Student: The target is a molybdate ABC transporter substrate-binding protein from Pokkaliibacter: MLTTDEMQKAVAPLTQQFAPDTQRQVSYSTLQATPIEQQLDSIKEADIVLGLTPAQLEALAQSGIIAGNSILPLTRGQLAYWQPSSHRPGKRDLYKAASLSMPLPDKDPYGDAAKQVLTLFNLWPFPRRVFQSFAADGAFTLVASGSTSGGLVSLAALKTRRTDPRTFWVVPETLYSPIILAGAQTVGTSQPALASAFLSWLNSDSIQQQLKNVGYLPVR

The starting design is a 94-residue minibinder: GLIYRFLKKLKKSSHLSNEVKNAIAVLMEAQSMFQKDIRQLIEDYKKNPDSKKSPGDFLEEIMEEKKAYEKIFQGLFKFLEKLIEEQKKKKKDN

The two are predicted to dock like this:
Amino acid sequence: MLTTDEMQKAVAPLTQQFAPDTQRQVSYSTLQATPIEQQLDSIKEADIVLGLTPAQLEALAQSGIIAGNSILPLTRGQLAYWQPSSHRPGKRDLYKAASLSMPLPDKDPYGDAAKQVLTLFNLWPFPRRVFQSFAADGAFTLVASGSTSGGLVSLAALKTRRTDPRTFWVVPETLYSPIILAGAQTVGTSQPALASAFLSWLNSDSIQQQLKNVGYLPVR
Amino acid sequence: GLIYRFLKKLKKSSHLSNEVKNAIAVLMEAQSMFQKDIRQLIEDYKKNPDSKKSPGDFLEEIMEEKKAYEKIFQGLFKFLEKLIEEQKKKKKDN
Repeated sequence: MLTTDEMQKAVAPLTQQFAPDTQRQVSYSTLQATPIEQQLDSIKEADIVLGLTPAQLEALAQSGIIAGNSILPLTRGQLAYWQPSSHRPGKRDLYKAASLSMPLPDKDPYGDAAKQVLTLFNLWPFPRRVFQSFAADGAFTLVASGSTSGGLVSLAALKTRRTDPRTFWVVPETLYSPIILAGAQTVGTSQPALASAFLSWLNSDSIQQQLKNVGYLPVR
Repeated sequence: GLIYRFLKKLKKSSHLSNEVKNAIAVLMEAQSMFQKDIRQLIEDYKKNPDSKKSPGDFLEEIMEEKKAYEKIFQGLFKFLEKLIEEQKKKKKDN
């Protein structure tokens, strides 16, 4: 299975529930922080791709790499503003941030959401130093290292690390377009039935409730 | 440069945790952004038709940008050291 680093952190601990007797049959590889077109060989070798948007998976389907009829919206991601130095930060703390990290717009759906929030607040372009990171967990890393004073990050990155919830503000979802994350099977999979079962399992009510605990909402 | 190529090679190592590899990727990204920002400052200075900015003002701008990125690199290197030490602790506990 090929997945984003964030989604791997959320899903890998749950894998035992899918197939207790076959747990060792599910392996995870991480999508690189590079354009998807530069990773086509890795994608072709996987059975399942997780954590891309439906539009990204549809583009891969048009290239004949992904089975288009297998594309399944799985979760809604959430955006948060993280400021470790603050107690219960909010919109005002974002306005005052001395420096900001965020995912790269046009490359990362959380970056697109962050840009939408900043635009709505009249903070785009940001008036102080901003670092737009495409690296996996890059916005999180820049805040955690103290390299920026705050960041717009995925809620899942914060929750999978058990970040103190008093240090971040979950941005209201009404302020950005839904961050839909999906999965699909590859055309080249030797295990299409198992891949379909895994995707259906991820979409089950039980697993969807467990994903809520780490910052992924049901698509609805 | 040479440090960037070393980090790129190190990032591909299979014995490093994903957290360490991600931090290395952020370091590499910061290095690239630093070089891009410096290049942009040089290009903007060359395009100034009336040269309102003195050479000294230009150098001060370069030094301020370098200073800002040195702070970012120091933070990221310290964070990377912490992650590597945590990985060693997990091995020791096994």

Where do they meet?

Tutor: Binder helices 2 and 3 lie against the target's F131–S133 strand, the adjoining loops and the helix bearing T141, L142 and S145. All structures and effects here are computed predictions for that interface, not measurements.

Student: What do the binder edits E29D and L76I do?

Tutor: The modelled interaction gets much weaker. In helix 2, D29 keeps the hydrogen bonds to target S133 and the F134 and A135 backbone, but stops packing against F131 and S133. In helix 3, I76 still meets target L142. Aspartate may be too short, though either edit could be responsible.

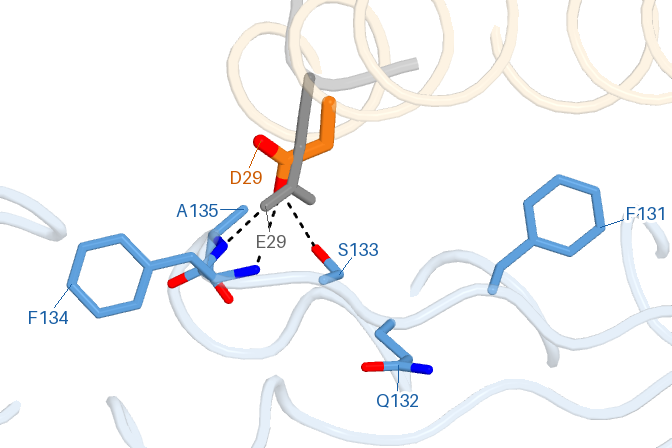
E29D is shown by target F131–A135, with the old side chain gray, the new one orange and target residues blue. Here and below, any dashes link polar atoms that lie close in one sampled model; the text follows the consensus of the predictions, so the two can differ.

Student: What about K11R, N22H and L76F?

Tutor: This variant badly underperforms the start in silico. Originally, K11 in helix 1 grazes target Q32, binder N22 hydrogen-bonds to target D5, and binder L76 rests on target L142. The edited binder cannot be placed reliably, so contacts offer no explanation.

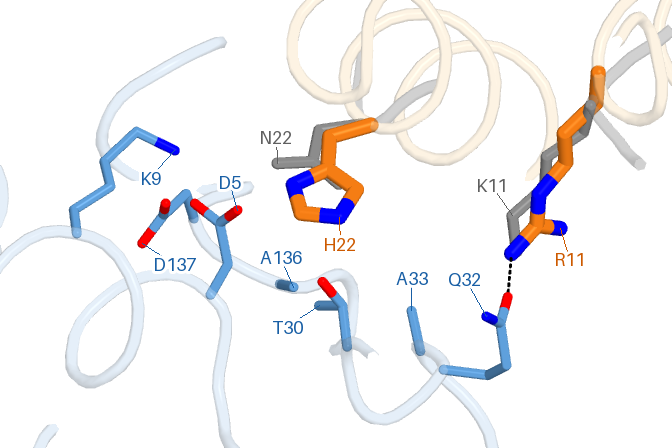
N22H and K11R appear with target residues including D5, Q32 and A136.

Student: And N22H with V26I?

Tutor: Again the modelled interaction is far weaker. H22 touches target D5 and A136 but lacks the hydrogen bond to D5. Also in helix 2, I26 keeps target T141 and L142 and adds G138. The lost bond or crowding by isoleucine could be the cost.

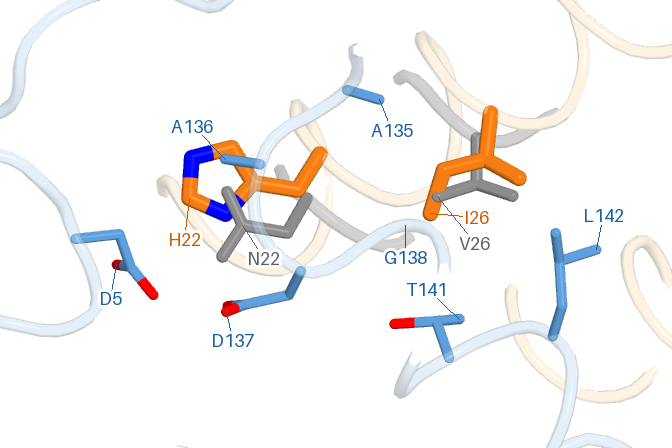
V26I and N22H are shown with target D5 and A135–G138, T141 and L142.

Student: How do E29A, I72L and F79T fare?

Tutor: They underperform heavily in silico, and no dependable bound arrangement emerges. Alanine cannot make glutamate's side-chain hydrogen bonds, leucine reshapes the group that meets target F131 and S147, and threonine offers less surface than the ring covering target T141, A144 and S145. Any of these might matter.

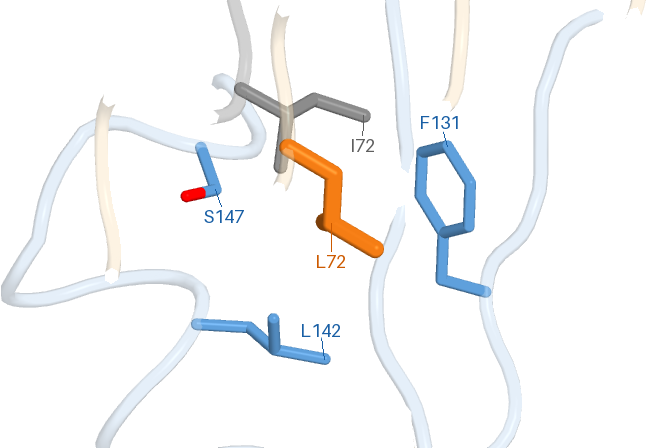
I72L is drawn with target F131, L142 and S147.

Student: What happens with N18S, A30Q and F79Y?

Tutor: The modelled interaction gets stronger, and this becomes the working design. Where A30 touches target F131, the longer Q30 hydrogen-bonds to the target's Q132 backbone and lies against L142. Binder Y79 keeps the ring's contacts with target T141, A144 and S145, while binder positions 18 and 22 lose their hydrogen bonds. The new backbone bond plausibly helps, but no edit is isolated.

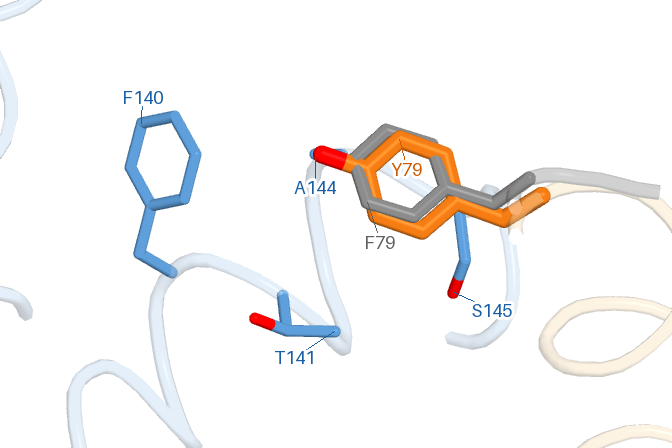
F79Y appears beside target F140, T141, A144 and S145.

Student: From there, what of N22Y and V26H?

Tutor: The variant underperforms by a wide margin in silico. Y22 turns glancing contacts into packing and a hydrogen bond to target D137. However, H26 trades target L142 for G138, and binder E29 loses its bond to target A135. The larger rings may unseat helix 2.

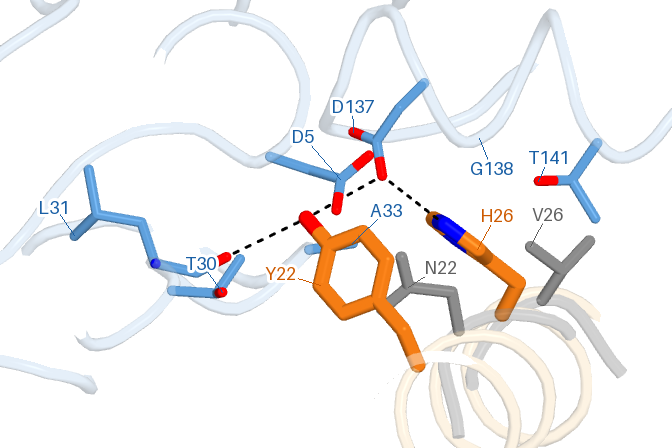
N22Y and V26H are shown with target residues including D5, D137, G138 and T141.

Student: And V26I with E65P?

Tutor: The modelled interaction weakens. I26 leaves target L142 for A135 and G138, and P65 gives up the salt bridge to target R129, although binder D37 and E64 form new ones there. Proline may also disturb helix 3.

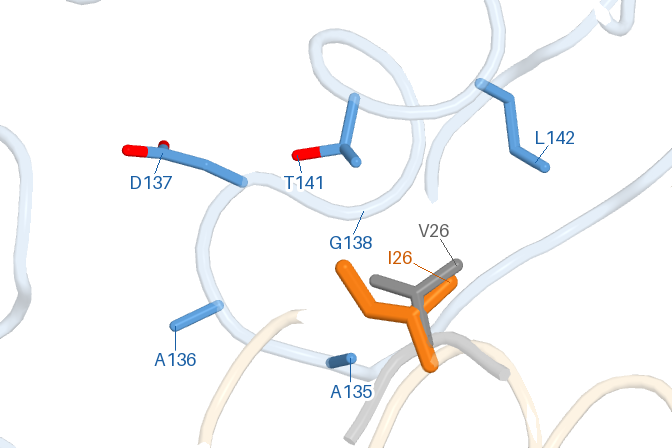
V26I is drawn among target A135–G138, T141 and L142.

Student: What do N22T and I72V change?

Tutor: Performance in silico is about level, so the working design stays. T22 settles against target D137, which asparagine only brushes. The smaller V72 loses target L142 but retains F131 and S147, suggesting that those are its more important partners.

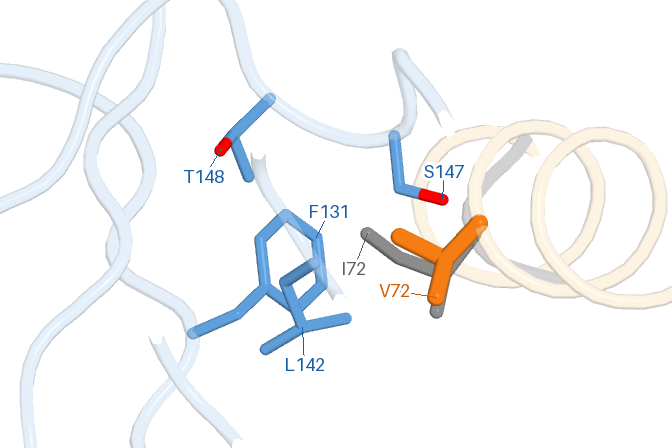
I72V appears with target F131, L142, S147 and T148.

Student: How about E29D with L76F?

Tutor: That makes the modelled interaction much weaker. D29 touches target F134 but loses the hydrogen bonds to S133, F134 and A135. Binder F76 extends from target L142 onto T141 and S145. The broader packing apparently cannot replace glutamate's reach, or the ring itself fits poorly.

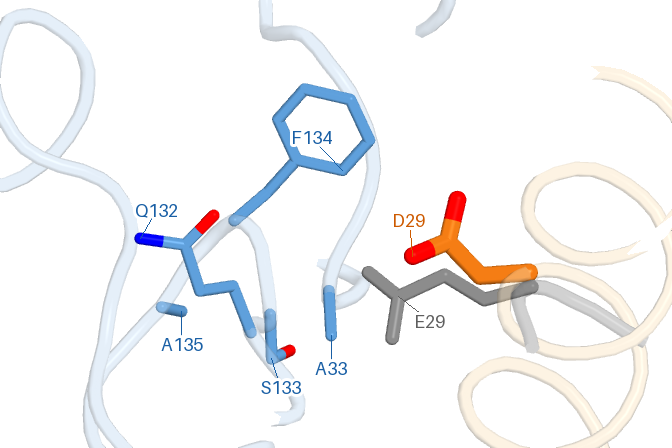
E29D is shown with target A33 and Q132–A135.

Student: And E19Q with A68M?

Tutor: This pair underperforms in silico. E19 sits at the edge of target R161, whereas neutral Q19 has no lasting contact. M68 packs more closely against target R129, while binder I72 loses target L142. Removing a negative charge near arginine may contribute.

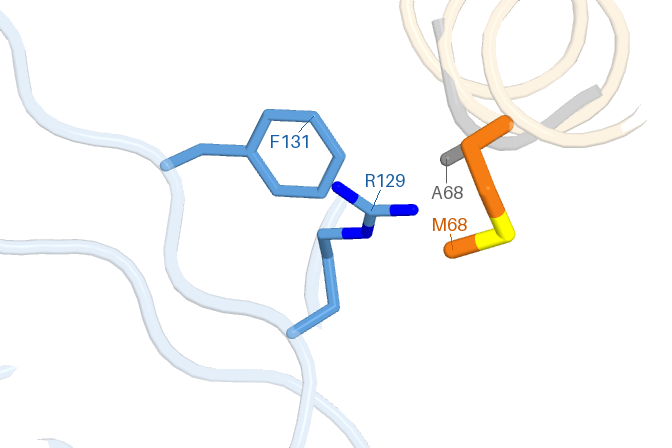
A68M is drawn beside target R129 and F131.

Student: What follows from E29N, L76F and Y79L?

Tutor: A far weaker modelled interaction, with no trustworthy placement from which to read contacts. The edits shorten and neutralize the side chain bonded to target S133, enlarge the one on L142 and remove the ring over the target helix. Their effects cannot be separated.

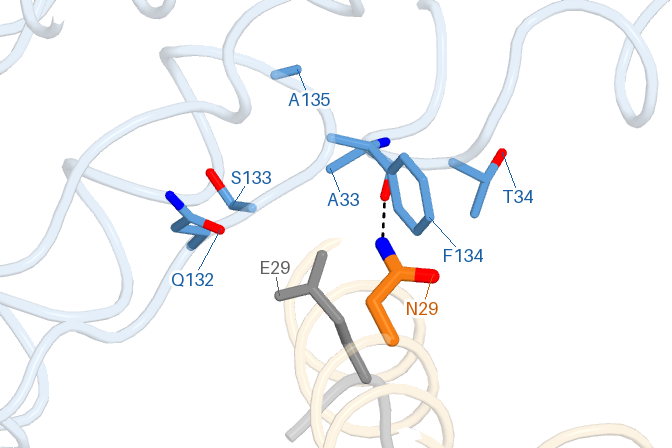
E29N appears with target A33, T34 and Q132–A135.

Student: What about E19D and E64K?

Tutor: The modelled interaction is essentially unchanged, and neither edit is kept. D19 turns a marginal contact into salt bridges with target K9 and R161, while binder position 64 only skims target R129 with either charge. Exposed salt bridges often add little, since water competes for them.

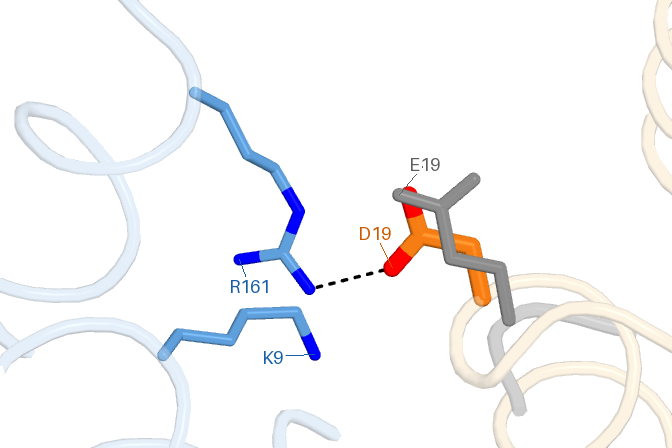
E19D is shown with target K9 and R161.

Student: And G75K with E81I?

Tutor: This variant outperforms the working design in silico and replaces it. G75 hardly reaches the target, but K75 lies along target loop residues G146 and S147. Binder I72 loses target L142 and its backbone hydrogen bond to S147, and position 81 has no steady contact before or after. Lysine may help by adding surface and steadying helix 3, though I81 could contribute indirectly.

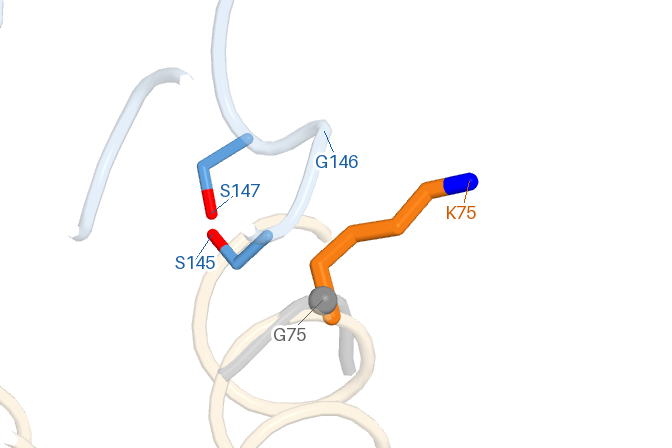
G75K appears beside target S145, G146 and S147.

Student: How do E65T and A68Q compare with that?

Tutor: They roughly match it in silico and are not carried forward. T65 loses the salt bridge to target R129, but binder Q68 adds a hydrogen bond to that arginine and binder D37 bridges to it. Its partners seem exchangeable.

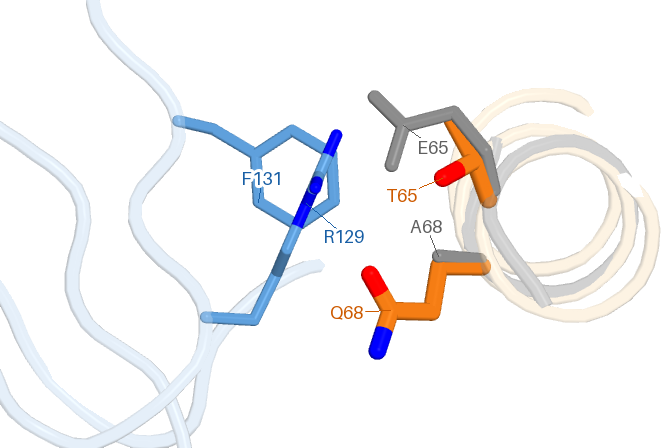
A68Q and E65T are drawn with target R129 and F131.

Student: What about E19D with E64D?

Tutor: The modelled interaction holds about steady, so the working design stands. E19 now already bridges to target R161, and D19 adds target K9. Binder position 64 stays peripheral, and binder Q30 slips off target L142. Again, an extra salt bridge brings no clear net gain.

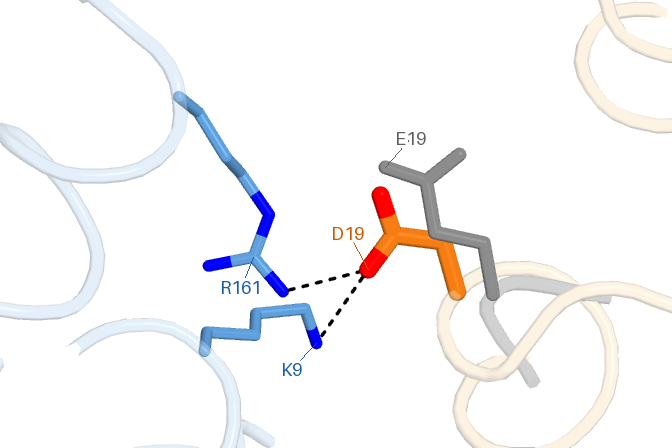
E19D is pictured near target K9 and R161.

Student: And L27T with K47N?

Tutor: It is about a tie in silico, and neither is adopted. These helix 2 positions have no consistent target contact in either form, which probably explains it.

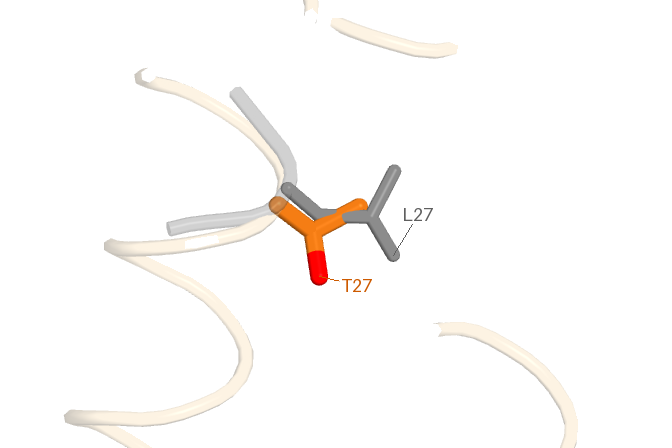
L27T is shown with no target residue close enough to draw.

Student: What do S18V and L76E do?

Tutor: The modelled interaction gets weaker. Position 18 just grazes target D5 either way. E76 still touches target L142 and adds hydrogen bonds to S145 and S147, while binder Q30 loses target L142. Burying a charge beside leucine probably costs more than those bonds return.

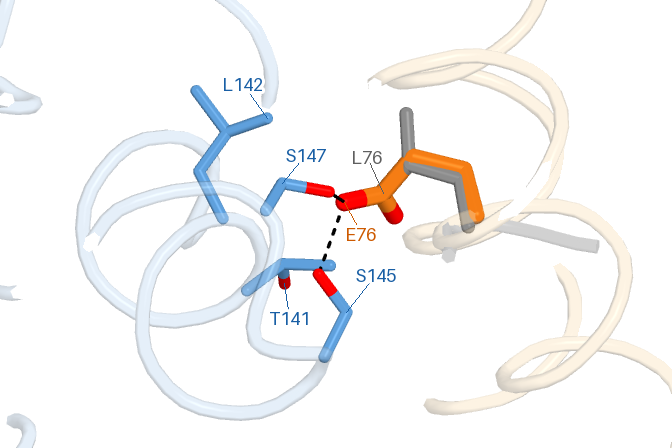
L76E appears with target T141, L142, S145 and S147.

Student: Which design is best overall?

Tutor: The one carrying N18S, A30Q, G75K, F79Y and E81I, which far outperforms the start in silico and has a confidently predicted interface: GLIYRFLKKLKKSSHLSSEVKNAIAVLMEQQSMFQKDIRQLIEDYKKNPDSKKSPGDFLEEIMEEKKAYEKIFQKLFKYLIKLIEEQKKKKKDN

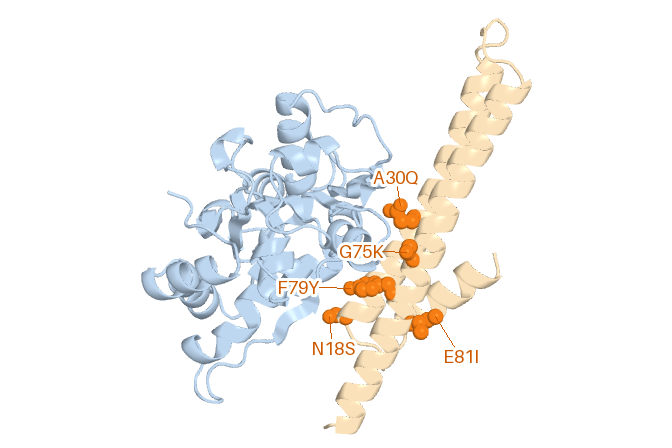
The whole final complex shows the target pale blue, the binder pale orange and the side chains changed from the start as orange spheres.

Student: So what does this target want from a binder?

Tutor: On helix 2, the predictions favor long polar side chains that reach the target's backbone: E29 for target F134 and A135, and Q30 for target Q132. Beside them, compact V26 fits target T141 and L142.

On helix 3, they favor nonpolar packing: isoleucine or valine at 72 on target F131, leucine at 76 on target L142, and an aromatic ring at 79 over target T141, A144 and S145. Binder K75 extends that surface onto the neighboring loop. Target R129 and R161 seem to suit acidic partners, with latitude in which residue supplies them.

The predictions disfavor shortening 29, enlarging 26, placing rings at 22 and replacing leucine at 76. Every variant combines edits, so these preferences for single positions remain inferences.